The surface that the binder covers on this bacterial CarD-like protein has two parts. One is the exposed edge of a β-sheet, flanked by aromatic and aliphatic side chains. The other is a neighboring helical face, where charged residues surround a hydrophobic patch.

The target sequence is: MFRIDDYIVYGLTGVCKVKGIKEECFLNYPAQSFYILSPISSPEMTIKVSVAHGNETIRMVHSKDEVNQLIQGIPDLELLWIKDDRERNQKFRCMVKQGNCSDLITIVKTIYSYRTLEDFKGTRLNKSDDEVFEIAEKLLNEELGFILDLNPEEIPNYIEQYIA

The starting design, a 68-residue minibinder, is: MKRIVEALFDEDDGSDDVAILAWKFMEAYKKNKDALEEGATYIFPLSSDNKEGIEALRESLKVLEENQ

Folding the sequences together gives this model.
Amino acid sequence: MFRIDDYIVYGLTGVCKVKGIKEECFLNYPAQSFYILSPISSPEMTIKVSVAHGNETIRMVHSKDEVNQLIQGIPDLELLWIKDDRERNQKFRCMVKQGNCSDLITIVKTIYSYRTLEDFKGTRLNKSDDEVFEIAEKLLNEELGFILDLNPEEIPNYIEQYIA
Amino acid sequence: MKRIVEALFDEDDGSDDVAILAWKFMEAYKKNKDALEEGATYIFPLSSDNKEGIEALRESLKVLEENQ
């Protein structure tokens, strides 16, 4: 499915470059094929994921046109707030693991809004919300920075310019 | 001098806690990889069947976090 030199996203490891596909033995299992991935943030690191698992969980990075459309849609993006802490935690963790930019933006916008807006006073964020916000924000900023050729640290300010 | 860090994922890893632990390791590694031994190989077989791999990742994360 994926080819050498493709840029992909694999779960919470962020943007990776496909370096190869190799047959290797893993523990006591028969030899099987693995994608050999190199994270762009730590290129010396090697991530190996079986081709079978990888074809179900890996996606290509978004295109620049897709990213621009997502950013322009941020003002109209509906917040996803779930009152029950346990249900919210499970939902946000699932969304972060799937890792598409639309879901990451939803998490970031939702939690940011509940932290800062007067209309949401009385709602208390917990440590799980803070953790998923940090993960979603860093994954989002990494991929958007990669696609738009910006440092990840510039992405929050870049997005605000579109929202103003 | 290099550090060889490999993460091996197999088909049955659906655990949210392992994925988040791996993310924490990646973040800490970016900030403080020199705390890990040069020339050593770190292999983290991350699956529900490999508790030793998960513990090795947890121990390496502790080293990264304590030697900032």
């Amino acid at each position: 499915m994926f080819r050498i030199d493709d840029y992909i996203v694999y779960g919470l490891t962020g943007v990776c470059k496909v370096k190869g596909i190799k047959e290797e033995c893993f523990l006591n299992y028969p030899a099987q094929s693995f994608y050999i991935l190199s994270p762009i943030s730590s290129p010396e690191m090697t991530i190996k994921v079986s081709v079978a698992h990888g074809n179900e969980t890996i996606r290509m990075v978004h295109s620049k046109d897709e990213v621009n459309q997502l950013i322009q849609g941020i003002p109209d993006l509906e917040l996803l707030w779930i009152k029950d802490d346990r249900e919210r935690n499970q939902k946000f963790r699932c969304m972060v693991k799937q890792g598409n930019c639309s879901d990451l933006i939803t998490i970031v916008k939702t939690i940011y809004s509940y932290r800062t807006l007067e209309d949401f006073k009385g709602t208390r964020l917990n440590k799980s919300d803070d953790e998923v916000f940090e993960i979603a924000e860093k994954l989002l900023n990494e991929e958007l920075g990669f696609i738009l050729d910006l440092n990840p640290e510039e992405i929050p300010n870049y997005i605000e310019q579109y929202i103003a | 001098m290099k550090r060889i860090v490999e993460a091996l994922f197999d088909e049955d890893d659906g655990s949210d806690d392992v994925a988040i632990l791996a993310w924490k390791f990646m973040e800490a590694y970016k900030k403080n990889k020199d705390a890990l031994e040069e020339g050593a190989t770190y292999i983290f077989p991350l699956s529900s069947d490999n508790k030793e791999g998960i513990e090795a990742l947890r121990e390496s994360l502790k080293v990264l976090e304590e030697n900032q």

The binder's first strand pairs with the target's backbone at Thr46 and Lys48, while its first helix lies across target Leu12 and Ile135 and reaches the charges around them. Each variant is made from the current lead, initially the starting design, and compared with it. All structures and outcomes here express a computational prediction of the interface, and none is an experimental measurement.

Changing binder Gly14 to Tyr makes no appreciable difference in silico. The glycine, in the loop before the first helix, only grazes target Lys97, whereas the tyrosine makes a backbone hydrogen bond to it. Binder Leu8 also gains contact with target Phe34. These additions bring no net benefit, and the starting design remains the current lead.

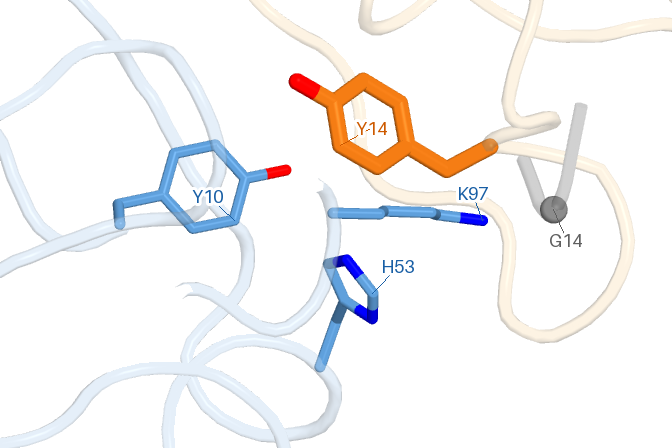
Binder Gly14 to Tyr beside target Tyr10, His53 and Lys97, with the old residue in gray, the new one in orange and the target's residues in blue. The close-ups each come from a single predicted structure, whose polar contacts are dashed; the discussion ignores those that don't recur across predictions.

Binder Ala7 to Ile gives a large predicted loss. The alanine sits in the first strand, hydrogen bonding backbone to backbone with target Thr46 and Lys48, and with isoleucine the binder cannot be placed reliably. Isoleucine generally suits strands, and there are no new contacts to explain the result. The current lead keeps its alanine.

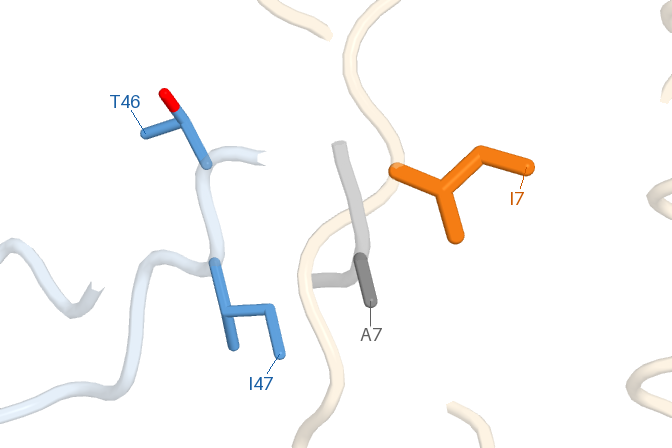
Binder Ala7 to Ile, with target Thr46 and Ile47.

With Ser15 to Gln, the binder underperforms in silico. This loop serine brushes target Lys97, while the glutamine finds no lasting partner. Nearby, the salt bridge to target Arg93 passes from binder Asp17 to Asp16, which suggests an unhelpful shift at the start of the helix. Serine stays.

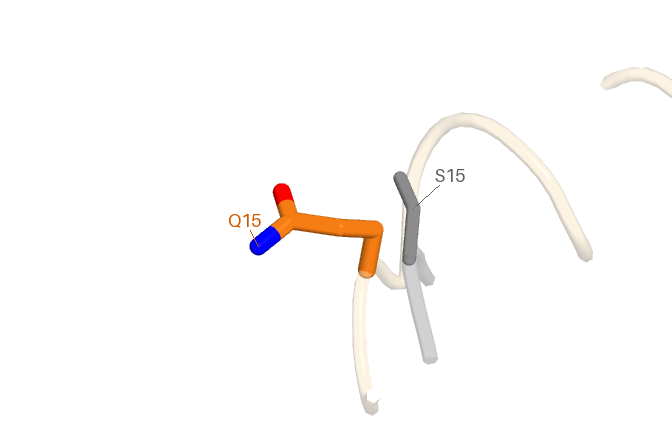
Binder Ser15 to Gln, with no target residue near enough to draw.

A variant combining binder Leu8 to Val and Gly14 to Leu outperforms the starting design in silico and becomes the current lead. Val8 keeps the leucine's contacts with target Phe26 and Lys48 and adds Phe34, while Leu14 makes a backbone hydrogen bond to target Lys97. Binder Phe9 also gains contact with target Val49 and a backbone hydrogen bond with Ser50, extending the strand pairing. Valine's preference for strands may help, but neither substitution is tested alone, so the credit belongs to the pair.

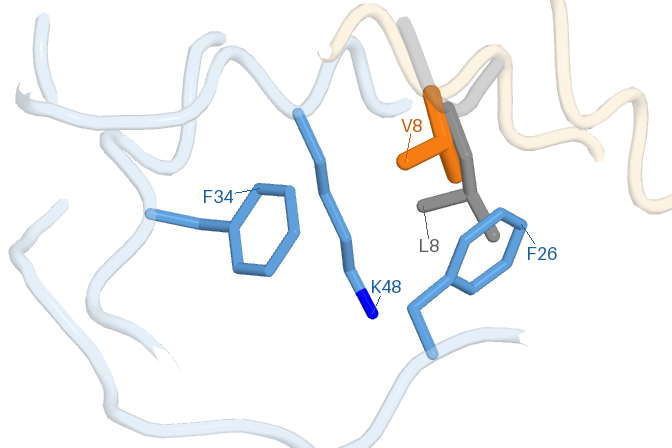
Binder Leu8 to Val, with target Phe26, Phe34 and Lys48.

Binder Val5 to Ser together with Glu27 to Trp brings a large predicted loss. In the current lead, Val5 rests against target Met45 and pairs with the backbone of Thr46, and Glu27 forms a salt bridge from the helix to target Lys138. The variant has no dependable placement and is dropped. Removing either the hydrophobic side chain or the complementary charge could be responsible.

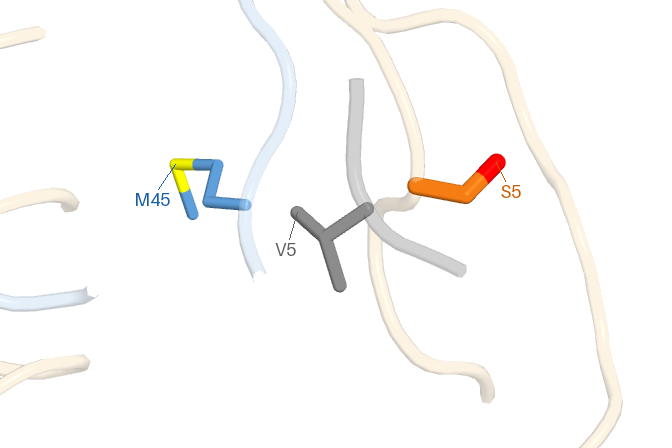
Binder Val5 to Ser, next to target Met45.

Replacing binder Trp23 with Tyr produces a predicted loss. From the middle of the helix, the tryptophan spans target Leu12, Glu134, Ile135 and Lys138. Tyrosine keeps Leu12 and Ile135 and reaches Leu139, but gives up Glu134 and Lys138. Binder Asp12 also comes close to the like-charged target Glu56. The smaller ring probably covers this patch less fully, and tryptophan is retained.

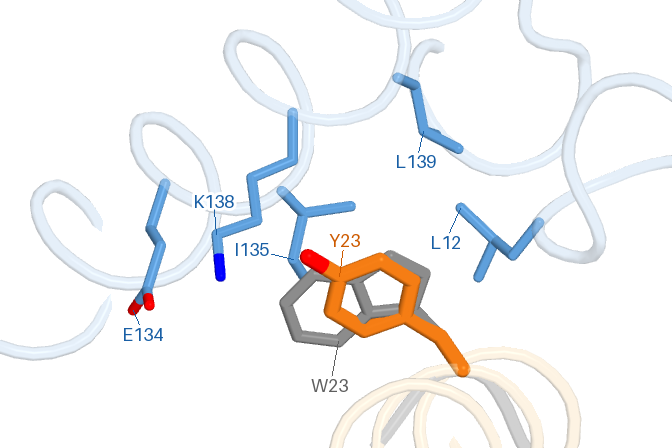
Binder Trp23 to Tyr, among target Leu12, Glu134, Ile135, Lys138 and Leu139.

The variant with binder Val5 to Met and Leu14 to Tyr underperforms by a wide margin in silico. Met5 only skims target Ile47, losing the valine's contact with Met45 and its backbone pairing with Thr46. Tyr14 loses the bond to target Lys97, and new packing between binder Lys33 and target Glu44 does not compensate. Since tyrosine at position 14 is tolerated in the starting design, a disturbed strand at position 5 is the likelier cause, though this is not isolated. Neither substitution is kept.

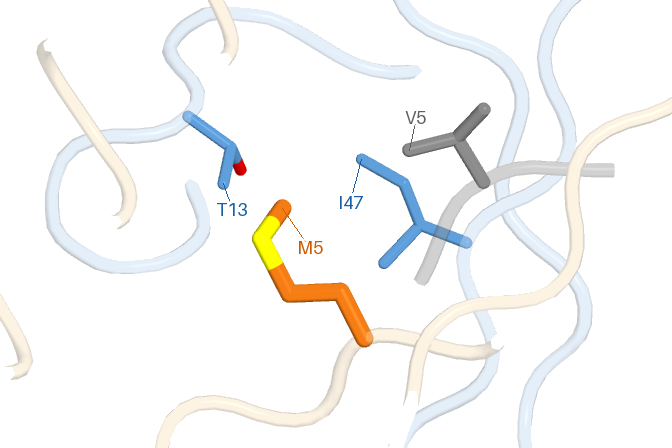
Binder Val5 to Met near target Thr13 and Ile47, with the old binder superimposed on the new pose.

For binder Trp23 to Leu, the predicted loss is large. The tryptophan's contacts with target Leu12, Glu134, Ile135 and Lys138 give way to a complex with no trustworthy arrangement. Hydrophobic character alone seems insufficient here, perhaps because leucine lacks the reach and flat face of an aromatic ring. The current lead stands.

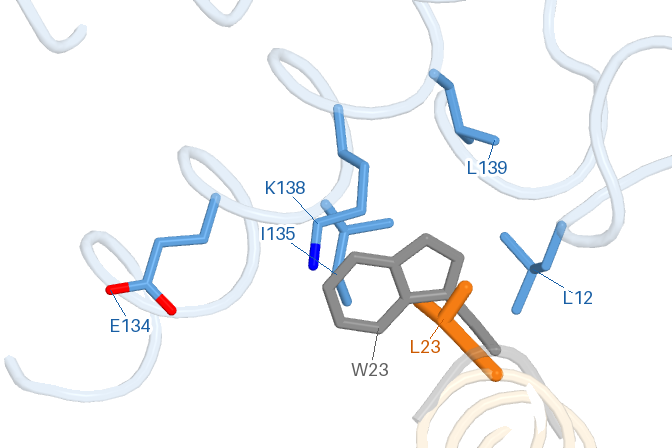
Binder Trp23 to Leu, with target Leu12, Glu134, Ile135, Lys138 and Leu139.

Binder Asp10 to Leu yields a predicted gain and joins the current lead. Just past the first strand, the aspartate hydrogen bonds to target Gln32. Leucine trades that bond for contact with target Phe26, Tyr29 and Phe34. A carboxylate is costly to withdraw from water, so a nonpolar side chain plausibly suits this aromatic cluster better, even at the price of a hydrogen bond.

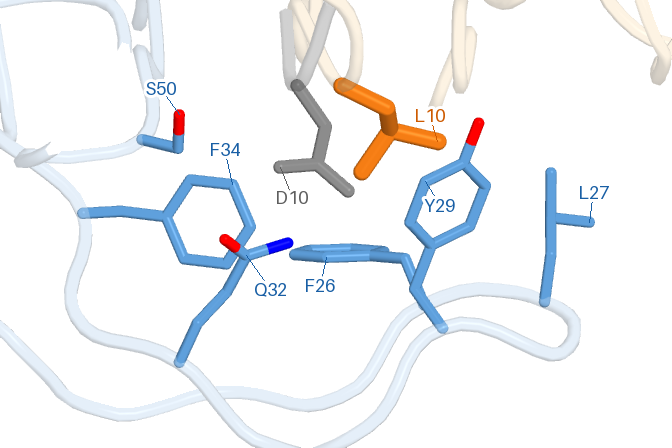
Binder Asp10 to Leu, with target residues including Phe26, Tyr29, Gln32 and Phe34.

When binder Ala19 to Leu is paired with Trp23 to Val, the variant underperforms in silico and is set aside. Leu19 touches target Leu12 and Lys97, just as alanine does, while Val23 retains only Leu12. Binder Glu27 gains packing against target Lys138, but binder Leu14, Ile20 and Tyr29 lose their respective contacts with target Lys97, Arg93 and Ser42. Extra bulk one helical turn away apparently does not replace the tryptophan ring, although the two effects cannot be separated.

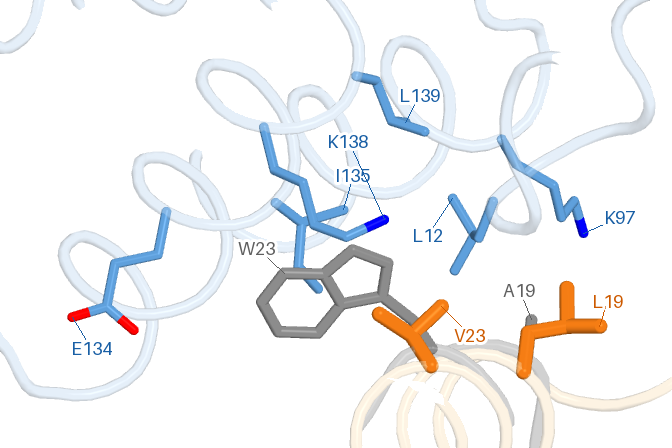
Binder Trp23 to Val and Ala19 to Leu, with target residues including Leu12, Lys97, Ile135 and Lys138.

Lengthening binder Asp13 to Glu leaves the prediction essentially unchanged. The aspartate is at the margin of target Lys97, and the glutamate makes no persistent contact. This loop side chain appears to contribute little, and aspartate stays.

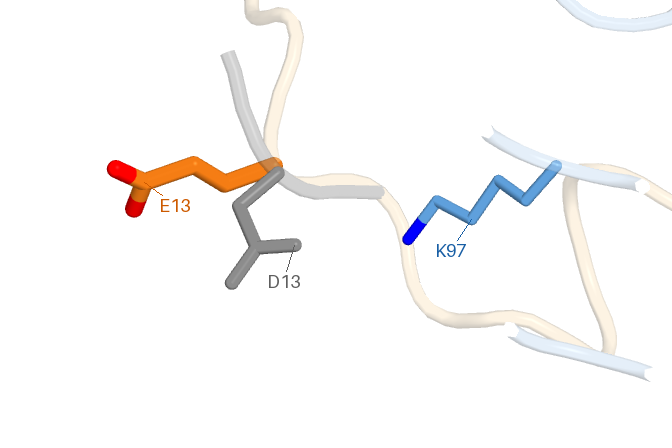
Binder Asp13 to Glu, near target Lys97.

Binder Phe9 to Tyr combined with Trp23 to Tyr performs on a par with the current lead in silico. Tyr9 keeps the contacts with target Tyr10, Thr13, Ile47 and Val49, and its backbone bonds to Ser50 as well as Lys48. Tyr23 again exchanges target Glu134 and Lys138 for Leu139. Elsewhere, binder Lys30 meets target Ser41, and binder Ala19 leaves target Leu12. The earlier cost of Tyr23 may be offset by Tyr9 or cushioned by the Leu10 now present. Neither substitution is carried forward.

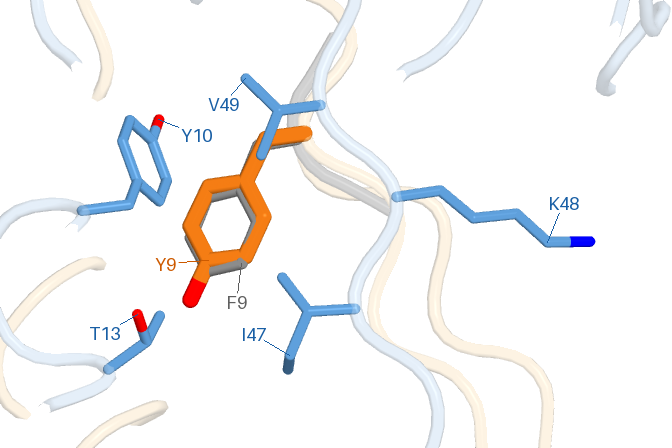
Binder Phe9 to Tyr, with target Tyr10, Thr13, Ile47, Lys48 and Val49.

Combining binder Asp13 to Glu with Phe25 to Asp causes a large predicted loss. In the current lead, Phe25 lies against target Met45 from the first helix, whereas the variant has no reliable docked position. Because Glu13 alone is neutral, suspicion falls on Asp25, which puts a charge in place of a hydrophobic ring and might also unsettle the binder's own fold. The variant is discarded.

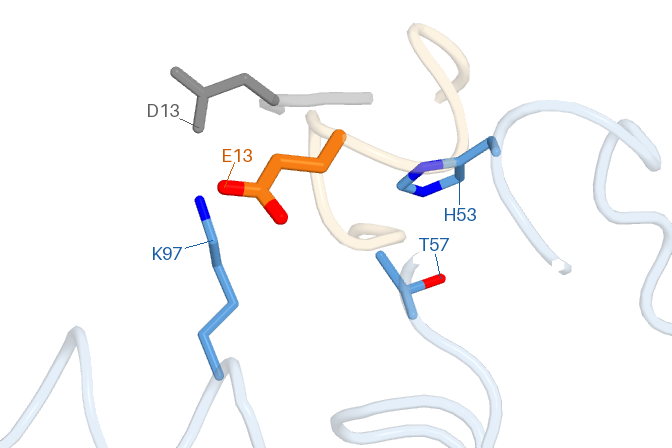
Binder Asp13 to Glu near target His53, Thr57 and Lys97, with the variant superimposed on the earlier design's pose.

Binder Lys24 to Glu, a charge reversal in the helix, gives neither a predicted gain nor a loss. The salt bridge to target Glu131 disappears, and binder Ile20 picks up contact with target Leu12. Salt bridges exposed to water often contribute little, which may be the case here. Lysine is retained.

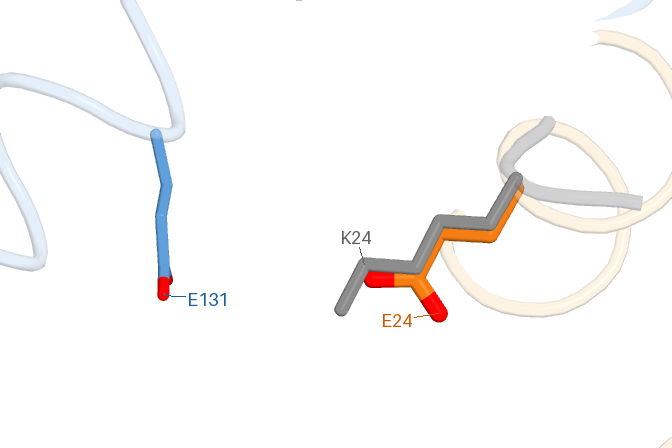
Binder Lys24 to Glu, with target Glu131.

Binder Ala7 to Ile, now made alongside Val8, Leu10 and Leu14, outperforms the current lead in silico and is adopted. The backbone bonds to target Thr46 and Lys48 persist, and the larger side chain reaches Ile47. Binder Tyr29 gains contact with target Met45, while binder Glu11 loses a backbone hydrogen bond to target His53 and binder Ala19 parts from target Leu12.

The same substitution gives a large predicted loss in the starting design. Perhaps the intervening changes seat the strand well enough for the extra bulk to become useful. An outcome therefore describes a substitution in one particular sequence and need not transfer to another.

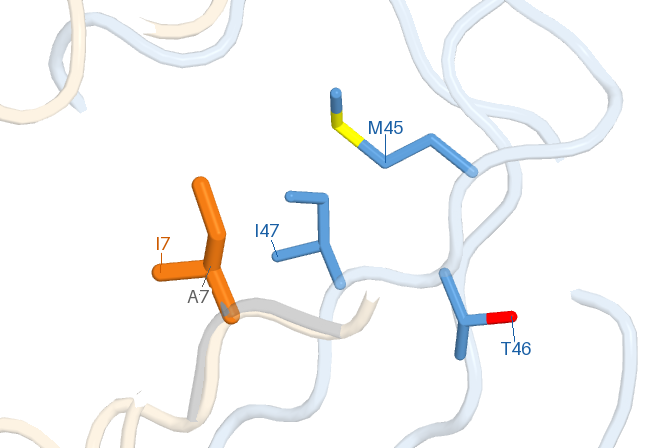
Binder Ala7 to Ile, with target Met45, Thr46 and Ile47.

In the binder's second strand, Pro45 to Ser is neutral in silico. Both residues lie against target Leu27, so this contact does not seem to need the proline ring. The current lead is unchanged.

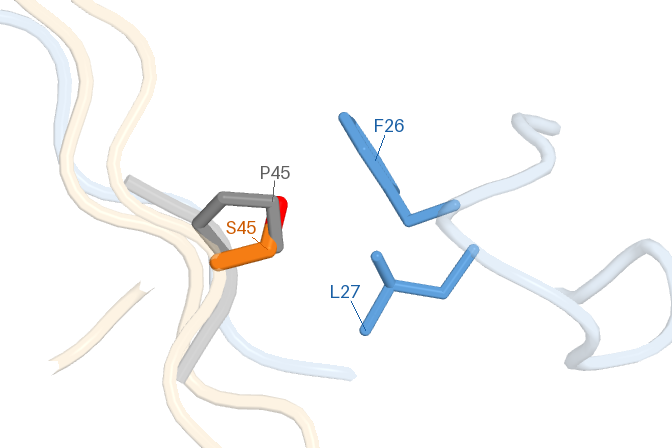
Binder Pro45 to Ser, beside target Phe26 and Leu27.

Binder Leu14 to Gln roughly matches the current lead in silico. The hydrogen bond to target Lys97 survives, as is reasonable for a bond made through the backbone. Binder Asp16 and Ala19 gain packing against target Lys97 and Leu12, respectively, while binder Phe9 loses target Val49. Leucine stays, though a hydrophobic side chain appears unnecessary here.

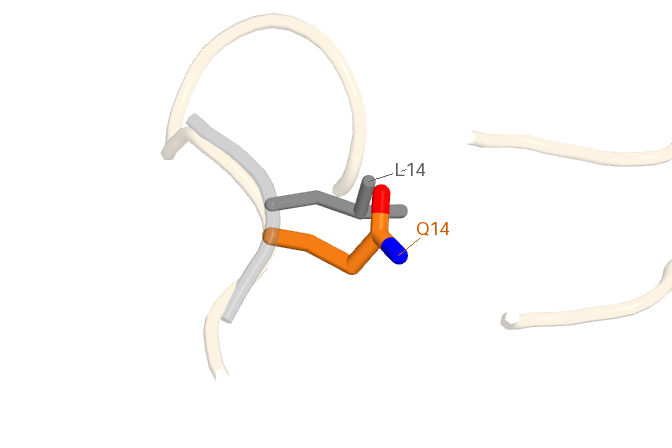
Binder Leu14 to Gln, with no target residue close enough to show.

Swapping binder Lys33 to Asp has no clear predicted effect. In the loop after the helix, a salt bridge with target Glu44 becomes a close approach of like charges. Meanwhile, binder Lys30 gains contact with target Ser41, and binder Ser47 with target Tyr29. These contacts may offset the repulsion, or water may screen it. The substitution is not kept.

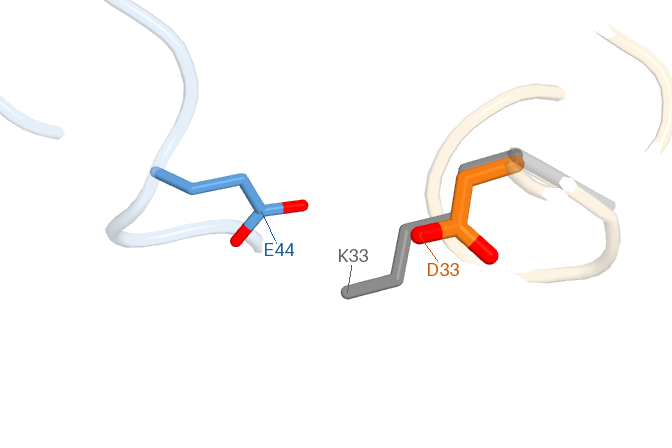
Binder Lys33 to Asp, with target Glu44.

The best design of the series carries Ala7 to Ile, Leu8 to Val, Asp10 to Leu and Gly14 to Leu. It far outperforms the starting design in silico, and its interface is predicted with confidence.

Its sequence is: MKRIVEIVFLEDDLSDDVAILAWKFMEAYKKNKDALEEGATYIFPLSSDNKEGIEALRESLKVLEENQ

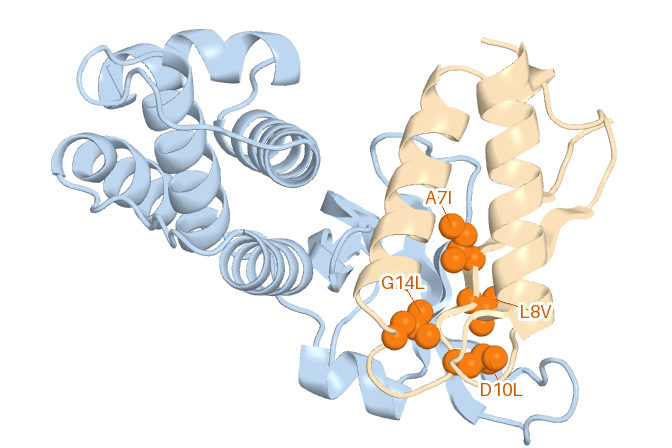
The whole final complex, with the target in pale blue, the binder in pale orange and the side chains that differ from the start as orange spheres.

Against this target, the predictions favor a binder strand that pairs with the backbone of target Thr46, Lys48 and Ser50 and carries hydrophobic side chains on both faces. On one face, binder Val5 meets target Met45, binder Ile7 meets target Ile47, and an aromatic ring at binder position 9 lies among target Tyr10, Thr13, Ile47 and Val49. On the other, binder Val8 and Leu10 cover the aromatic cluster around target Phe26 and Phe34. Ile7 is favored only in the sequence that already has Val8, Leu10 and Leu14.

Along the binder's helix, the predictions favor a broad aromatic residue at position 23 over target Leu12 and Ile135, with tryptophan the most dependable choice, and a hydrophobic Phe25 against target Met45. Binder Asp16, Asp17 and Glu27 complement target Lys97, Arg93 and Lys138, although none is tested alone. Binder positions 13, 14 and 45 tolerate the single substitutions tried, and positions 24 and 33 even accept charge reversal.

The changes to avoid in the binder are a smaller aliphatic residue at position 23, glutamine at 15 and a return to aspartate at 10. On the less direct evidence of paired substitutions, the predictions also disfavor aspartate at 25, serine or methionine at 5, and tryptophan at 27.